Mutating a minibinder against a bacterial DUF1203 domain-containing protein

The target, a bacterial DUF1203 domain-containing protein: MKHNFQIKGIDRANIEHLFQLDEAELAQLDAVKMMVDHKPGFPCRVSLQDAEIGEEVLLFSYDHLKVASPYKGHSPVFVRQNATTAQPQINEVPVMLRHRLLSVRAFDEQAMMQTARTVKGEQLEDTIDELFDDAQIQFLQVHNAGPGCYNCAVERV

The starting minibinder, 67 residues long: GIPEVLAELRRRDPEDAETLERVVEAGTDDPDDVYEILARSAPTPARAMILYDVFVAEYLLSEEAQR

Predicted structure:
Amino acid sequence: MKHNFQIKGIDRANIEHLFQLDEAELAQLDAVKMMVDHKPGFPCRVSLQDAEIGEEVLLFSYDHLKVASPYKGHSPVFVRQNATTAQPQINEVPVMLRHRLLSVRAFDEQAMMQTARTVKGEQLEDTIDELFDDAQIQFLQVHNAGPGCYNCAVERV
Amino acid sequence: GIPEVLAELRRRDPEDAETLERVVEAGTDDPDDVYEILARSAPTPARAMILYDVFVAEYLLSEEAQR
Repeated sequence: MKHNFQIKGIDRANIEHLFQLDEAELAQLDAVKMMVDHKPGFPCRVSLQDAEIGEEVLLFSYDHLKVASPYKGHSPVFVRQNATTAQPQINEVPVMLRHRLLSVRAFDEQAMMQTARTVKGEQLEDTIDELFDDAQIQFLQVHNAGPGCYNCAVERV
Repeated sequence: GIPEVLAELRRRDPEDAETLERVVEAGTDDPDDVYEILARSAPTPARAMILYDVFVAEYLLSEEAQR
């Protein structure tokens, strides 16, 4: 591997307030509370782990790319009620991503998308290394292929 | 595998099982076809996404999940 990377989930602190809301307040934000009844099926973007059957999660619209770019965007994400922010090591791919079909989006320093790849999650390490061969690529965002929901960011280290 | 997952699901959640059976009956493993079938068959868009995630992990990628 030629390049070091680090995967980053959502910092719980940035969305902590959502866990204090009742269902009426959540509905005003177009957010919903659900009980997990499949594993997989509820990938948590804070812990970067599939939620366990019987857990409570929130489904809400998360601004995953909030910058002055035509590619600014949001997508629905699940987050476990009691998730702790993931701490992946350098070059670590969370297991949650390995059993998914992923759309990997590559951005320059102005957050303009330069290229994208659809890959099986078990190929993600090699995909990141290949994309980072291009020095113009500053970061990646990883989505589920198909529905397109955001999973995580990938930073150069 | 898929037959055991569907058999268990028929007991636990017959609506989810029926929705996933639409994909099995179509005989496709193209992820776009799978999602299109689920999007029109599931009772909500969120349910379609959940079931898509299940189908991909259990059928298309064939890695043994931690269950």

The site is made largely of loops. The binder's fourth helix lies along the target's loop from Asp37 to Phe42 and also meets its Phe78, Pro147, His99, Arg100 and Lys120, while the other three helices contribute at the edges. Nothing here is measured in a lab: structures and outcomes alike come from computer prediction. Each variant is built on the best design so far, called the template, and compared with it.

1. After Y35H/V54A, the binder is predicted to hold the target far more loosely than the template does. The binder's new His35, in helix 3, still rests on target Pro147, as tyrosine did. In helix 4, Val54 lay against target His38, but alanine only grazes it, and binder Ile50 loses that histidine too. Thinner packing may explain the drop, though either mutation could be responsible.

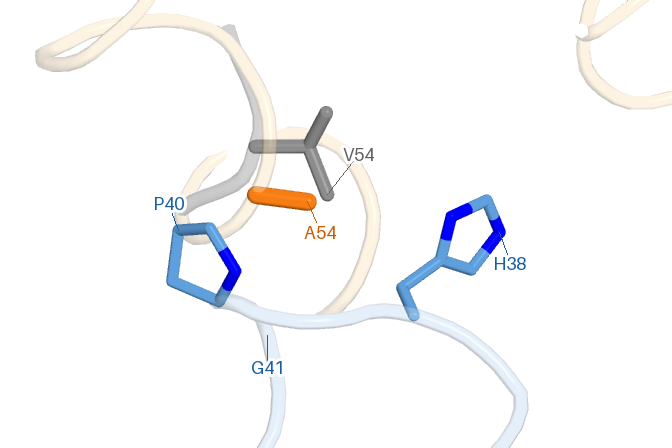
V54A beside target His38, Pro40 and Gly41, with the old side chain gray, the new one orange and target residues blue. Only one of the repeated predictions is pictured each time, with dashes for its possible hydrogen bonds; the text follows the consensus of the predictions, so the two can differ.

2. I50E/L51F is expected to impair binding severely. In the template, binder Ile50 nestles among target His38, Gly41, Phe42 and Phe78, while its neighbor Leu51 just brushes His38. The variant has no reliable bound arrangement, so its contacts are unknown. Burying a carboxylate beside two phenylalanines would be costly, although the larger ring at 51 may also contribute.

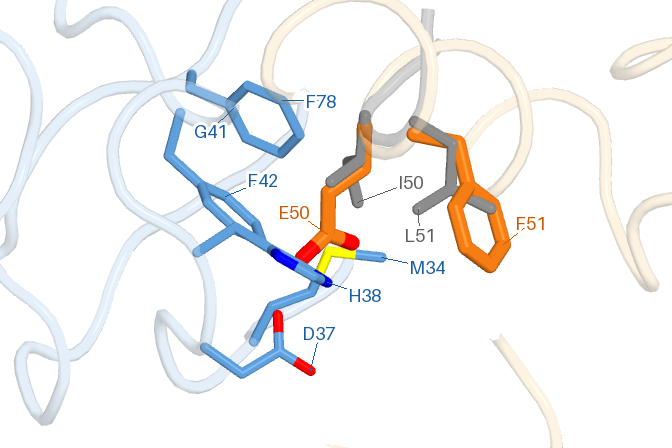
I50E/L51F laid onto the template's pose, near target His38, Gly41, Phe42 and Phe78.

3. Predicted affinity after R47Q/M49E is reduced. Both positions are in helix 4, where glutamine gives up the salt bridge from binder Arg47 to target Asp37. Glu49 still lies on target Pro147, but it offers a charge to a nonpolar ring that methionine should suit better. Further along, binder Leu60 replaces Leu61 against target His99, Arg100 and Lys120.

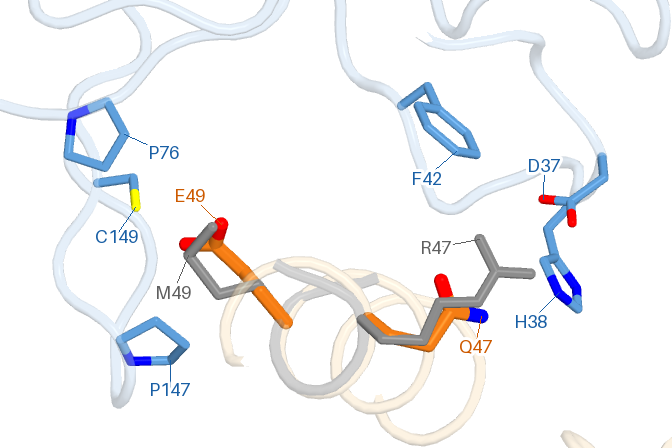
R47Q/M49E with target Asp37, His38, Phe42 and Pro147.

4. I'd call R47Q/E58Q/L61K neutral for predicted binding. The bridge to target Asp37 disappears again, and binder position 58 loses its faint touch on target Lys39 and Pro40. Lys61 makes no lasting contact, leaving binder Leu60 to cover target His99, Arg100 and Lys120. Since R47Q is tolerated here, M49E becomes the likelier cause of the loss in variant 3.

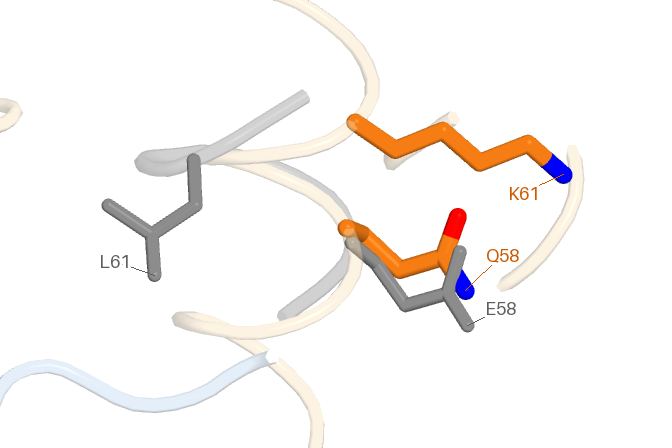
E58Q/L61K, with the old binder laid onto the new pose and no target residue close enough to draw.

5. Should Y35M/D53F be adopted, the target is expected to be held far more weakly. Methionine removes the binder's aromatic ring from target Pro147. Phenylalanine can make neither of binder Asp53's polar links, a salt bridge to target Arg100 and a hydrogen bond to the backbone of target Gly41. The complex is too uncertain to show which change matters more.

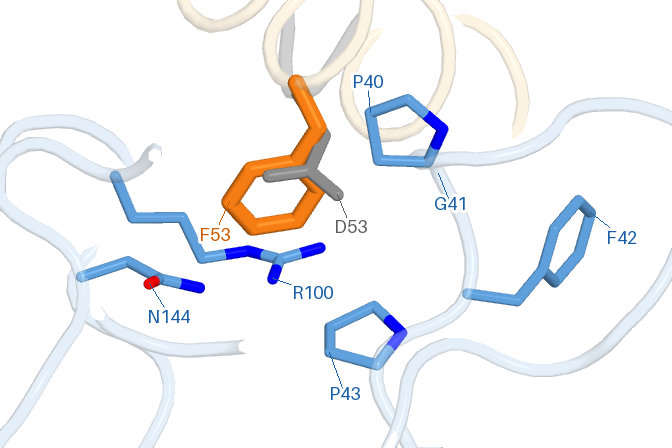
D53F laid onto the template's pose, near target Gly41, Pro43, Arg100 and Asn144.

6. In simulations of the complex, the E15R/A46V variant is predicted to bind more favorably than the template. Binder Ala46, in helix 4, hardly reached target Leu59, whereas valine meets both Leu59 and Met34. Two extra methyl groups plausibly help cover this nonpolar strand surface, and binder Met49 takes over target Phe78 from Ile50. Position 15, in helix 2, has no stable contact before or after, though arginine could help by making the binder less negative near target Asp37. Both mutations join the template.

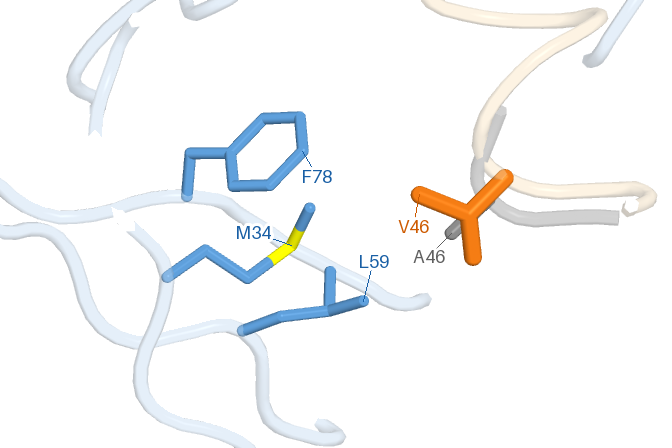
A46V with target Met34, Leu59 and Phe78.

7. After R12L/D53E, the modelled binder grips the target much more loosely than the template does. Leucine in the binder's first loop cannot keep Arg12's hydrogen bond to the backbone of target Asp37. Glu53 preserves the bridge to target Arg100 and adds a hydrogen bond to target Asn144, yet binder Val46 and Ile50 lose target Leu59 and Gly41, respectively. The longer acid may nudge helix 4 out of place.

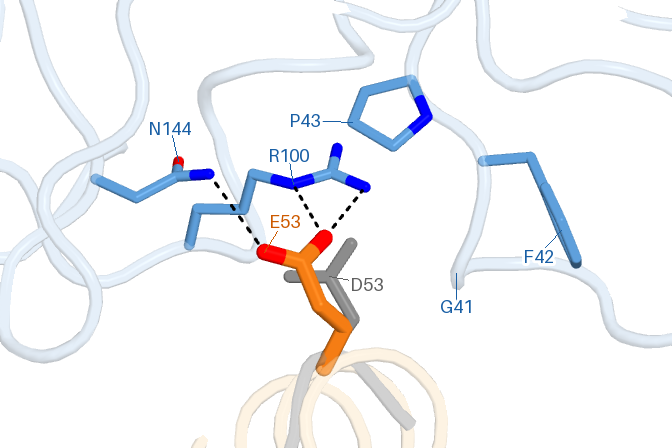
D53E with target Gly41, Arg100 and Asn144.

8. V54A/E64R is predicted to impair binding. Position 64, near the binder's C-terminus, makes no consistent contact with either charge. As in variant 1, binder Ala54 barely reaches the target loop and Ile50 comes away from target His38. The repeat suggests that valine's bulk helps seat the helix.

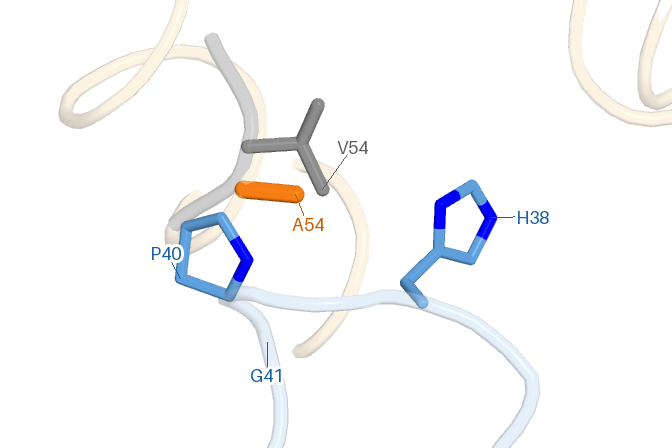
V54A with target His38, Pro40 and Gly41.

9. Computed affinity after L9N/R47K is reduced. Binder Leu9, in helix 1, leaned on target His38, which the polar asparagine scarcely touches. Lys47 keeps the salt bridge to target Asp37 but lacks the hydrogen bond that arginine makes to His38 in this template. Both mutations withdraw from the same histidine, and because variant 4 tolerates losing Arg47, the missing leucine is the stronger suspect.

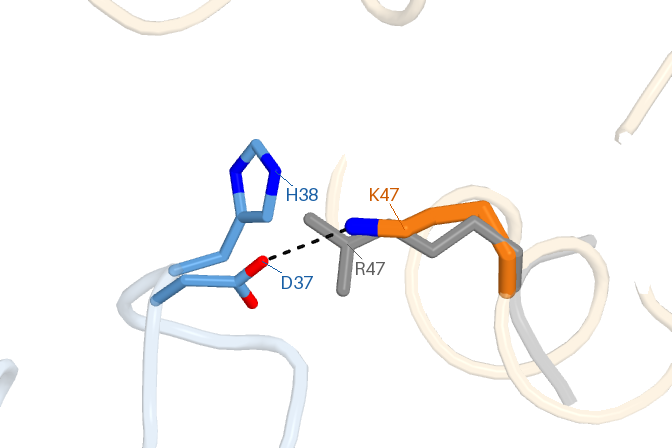
R47K with target Asp37 and His38.

10. I'd call Y35E/Y52F/V54F a loser for predicted binding. Binder Glu35 touches target Gly146 and Pro147, but without an aromatic face. Phe52, in helix 4, stays on Pro147 while losing the hydrogen bond to the backbone of target Ala145, a bond that variant 4 sheds without apparent cost. Despite its size, binder Phe54 only skims target His38, Lys39 and Pro40, so shape seems to matter there as well as bulk.

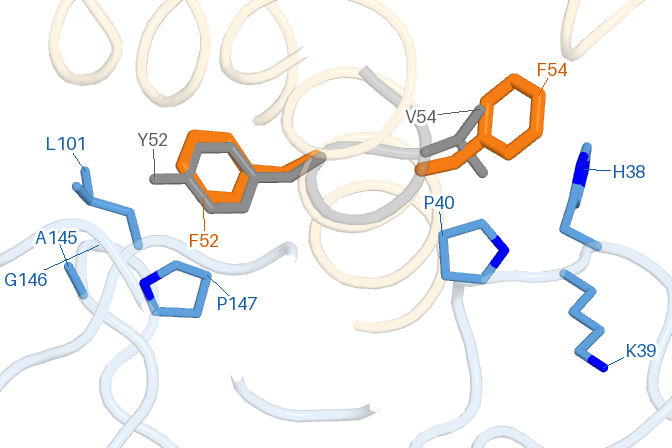
Y52F and V54F with target His38, Pro40, Ala145 and Pro147.

11. Should I50L/D53S be adopted, the predicted hold on the target will be far weaker. Binder Leu50 keeps target His38 and Phe42 but misses Gly41, and the short, neutral Ser53 hardly reaches Gly41 or Arg100. Binder residues 46, 49 and 54 each lose a contact too. Altering two neighboring turns at once appears to loosen the middle of helix 4.

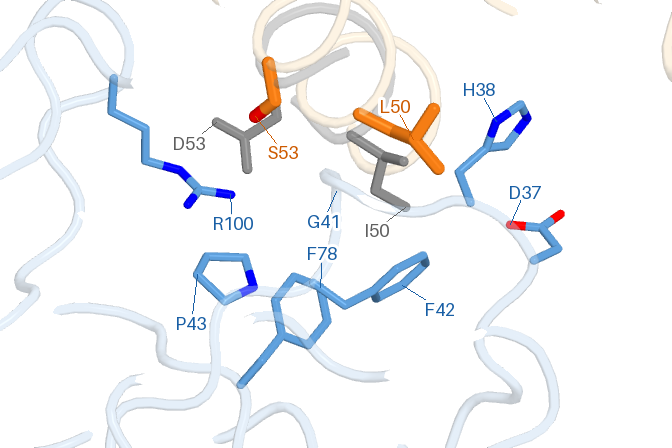
I50L/D53S with target His38, Gly41, Phe42 and Arg100.

12. In simulations, the Y35R/L61R variant is predicted to bind far less favorably than the template. No trustworthy complex emerges. Arginine displaces the binder's tyrosine from target Pro147, and a second arginine replaces a leucine lying against target His99, Arg100, Leu101 and Lys120. Repulsion is conceivable in that basic patch, but lysine at 61 is tolerated in variant 4, which points more toward position 35.

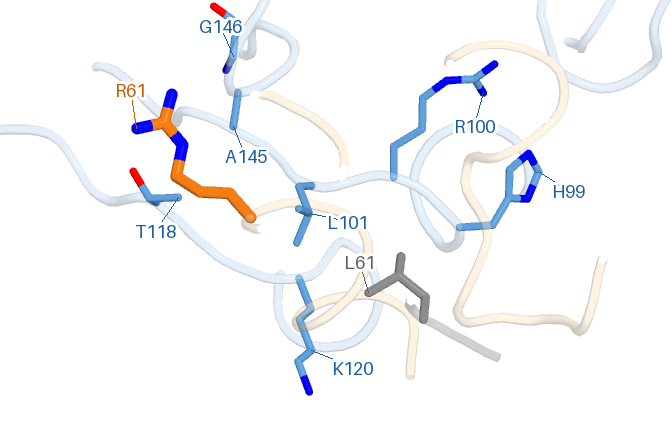
L61R laid onto the template's pose, near target His99, Arg100, Leu101 and Lys120.

13. After Y35R/R47E, the binder is expected to hold the target far more loosely than the template does. Glutamate puts a negative charge where binder Arg47 paired with target Asp37 and hydrogen-bonded to His38. Again the binder has no dependable placement. Charge reversal is one possible cause, but sharing Y35R with variant 12 makes the lost tyrosine a simpler explanation.

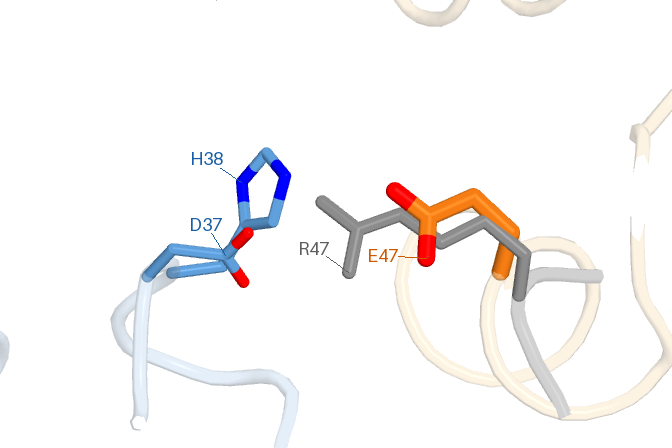
R47E laid onto the template's pose, near target Asp37 and His38.

14. V24A/L61A is predicted to improve binding. Binder position 24, in helix 2, stays clear of the target, and Ala61 abandons all of the leucine's contacts. Binder Leu60 now settles on target Arg100, Ile50 regains target Phe78, and Arg15 forms a salt bridge with target Asp37, while binder Asp16 no longer crowds that acid. The mutated residues' own contacts do not explain the gain, but smaller side chains may let the binder sit better. Both mutations are carried forward.

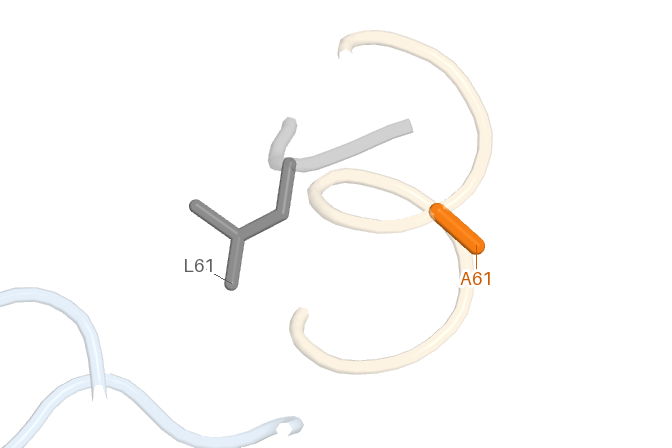
L61A, with the old binder laid onto the new pose and no target residue close enough to draw.

15. Predicted affinity after Y35I/L60D is sharply reduced. Binder Ile35 still touches target Pro147, though without a flat ring to stack on it. Binder Leu60 lay against target Arg100 and Lys120, yet aspartate pairs with neither and only grazes His99. Long basic side chains also offer hydrocarbon surface, which leucine may use better than a short acid can. Binder residues 54, 56 and 57 lose contacts as well.

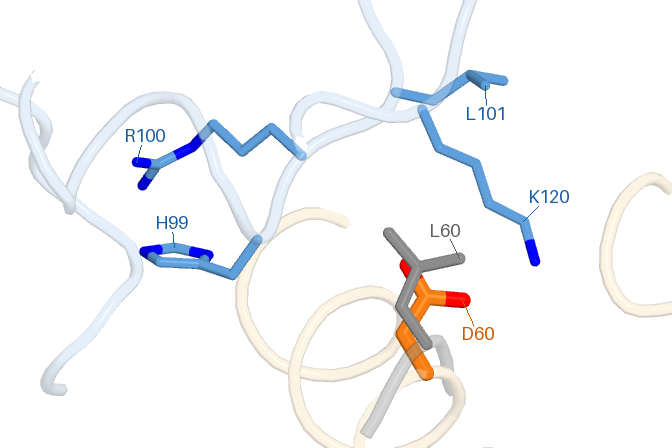
L60D with target His99, Arg100 and Lys120.

16. I'd call V46W/D53E a loser for modelled binding. Binder Trp46 meets the same target Met34 and Leu59 as valine, so its bulk recruits no new partner. Binder Glu53 keeps the bridge to target Arg100 and trades the hydrogen bond to the Gly41 backbone for one to Asn144. This second loss with D53E hints that glutamate fits poorly, although tryptophan may share the blame.

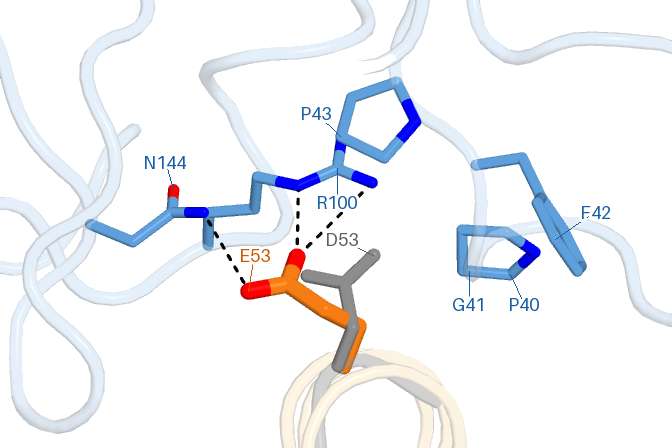
D53E with target Gly41, Arg100 and Asn144.

17. Should V46A/R47E be adopted, the target is predicted to be held about equally tightly. Binder Ala46 leaves target Met34 and Leu59, Glu47 forfeits arginine's links to target Asp37 and His38, and binder Met49 and Ile50 leave target Phe78. New contacts from binder Arg15 to the Asp37 backbone and from Asp16 to His38 may compensate. Neither Val46 nor Arg47 appears essential in this template, which strengthens the case against Y35R in variant 13.

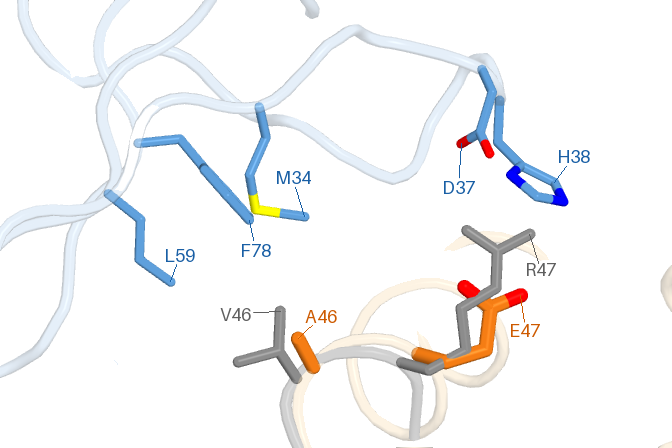
V46A/R47E with target Met34, Asp37, His38 and Leu59.

18. In simulations, the D13Y/D16S/T19I variant is expected to bind more favorably than the template. Binder Asp13, in the first loop, sat near the like-charged target Asp37. Tyrosine removes that repulsion, lies against target His38 and hydrogen-bonds to the backbone of Lys39, making it the likeliest contributor. In helix 2, Ser16 keeps the hydrogen bond to His38 without a charge, and position 19 remains out of contact. Binder Val54 shifts from His38 to target Pro40, and Arg15 loses its salt bridge. All three mutations enter the template.

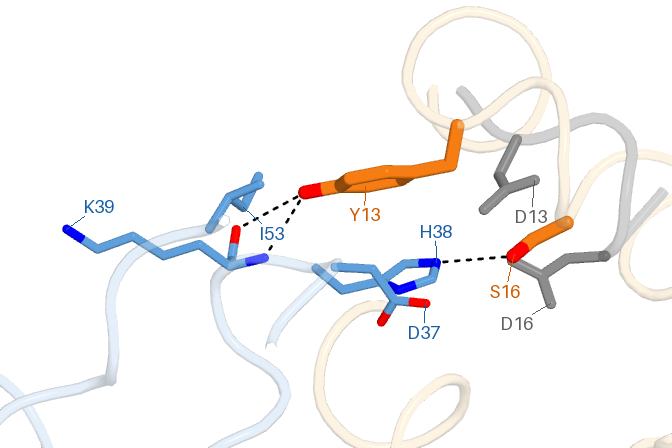
D13Y and D16S with target Asp37, His38 and Lys39.

19. After D53Y/E64D, the binder is predicted to hold the target about as tightly as the template does. Binder Tyr53 gives up the bridge to target Arg100 but spreads over Gly41, Pro43, Asn144 and Pro147, hydrogen-bonding to Asn144. Broader packing seems to repay the lost charge pair, so an aromatic ring here need not explain variant 5. Binder Asp64, like glutamate, remains near the negative target Glu122. The template is unchanged.

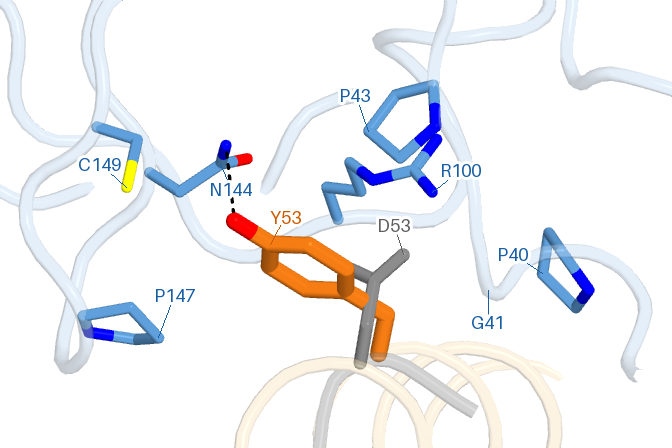
D53Y with target Gly41, Pro43, Arg100, Asn144 and Pro147.

The best design is variant 18, which carries D13Y/E15R/D16S/T19I/V24A/A46V/L61A and is predicted to bind far better than the starting binder, with a confidently modelled interface.

Its sequence is: GIPEVLAELRRRYPRSAEILERVAEAGTDDPDDVYEILARSAPTPVRAMILYDVFVAEYLASEEAQR

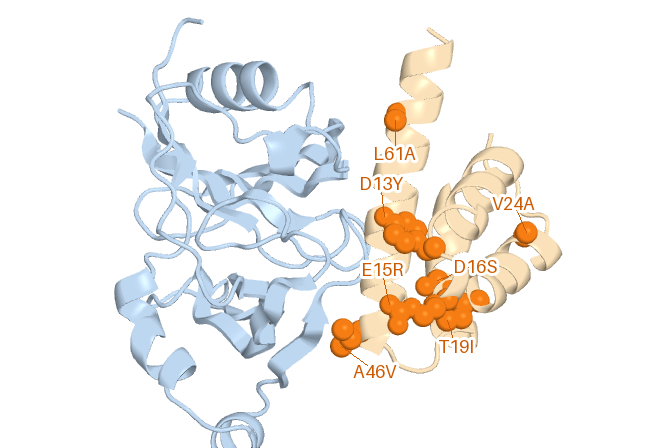
The final complex, with the target pale blue, the binder pale orange and the side chains that differ from the start shown as orange spheres.

What does this target want? Every variant combines mutations, so the preferences are inferences. The predictions favor close packing on the target's loop from His38 to Phe42, with branched nonpolar side chains at binder positions 50 and 54, ideally isoleucine and valine. Around target Asp37 and His38 they favor uncharged residues, Tyr13 and Ser16, over aspartates, with Leu9 and Arg12 best left alone. At target Pro147 they favor binder Tyr35, since every variant replacing it fares worse, alongside a nonpolar Met49.

Binder position 53 does well with either aspartate, which pairs with target Arg100, or tyrosine, which combines packing with a hydrogen bond. Toward the end of helix 4, the favored arrangement is Leu60 against target Arg100 and Lys120, with a small residue at 61. Valine at 46 suits target Met34 and Leu59, but both it and the Arg47 salt bridge appear dispensable.

The predictions discourage acids at binder positions 49, 50 and 60, alanine or phenylalanine at 54, and glutamate, serine or phenylalanine at 53, at least in the combinations tried. Overall, they favor a snug fit against the target's rings and loop backbone over added charge pairs.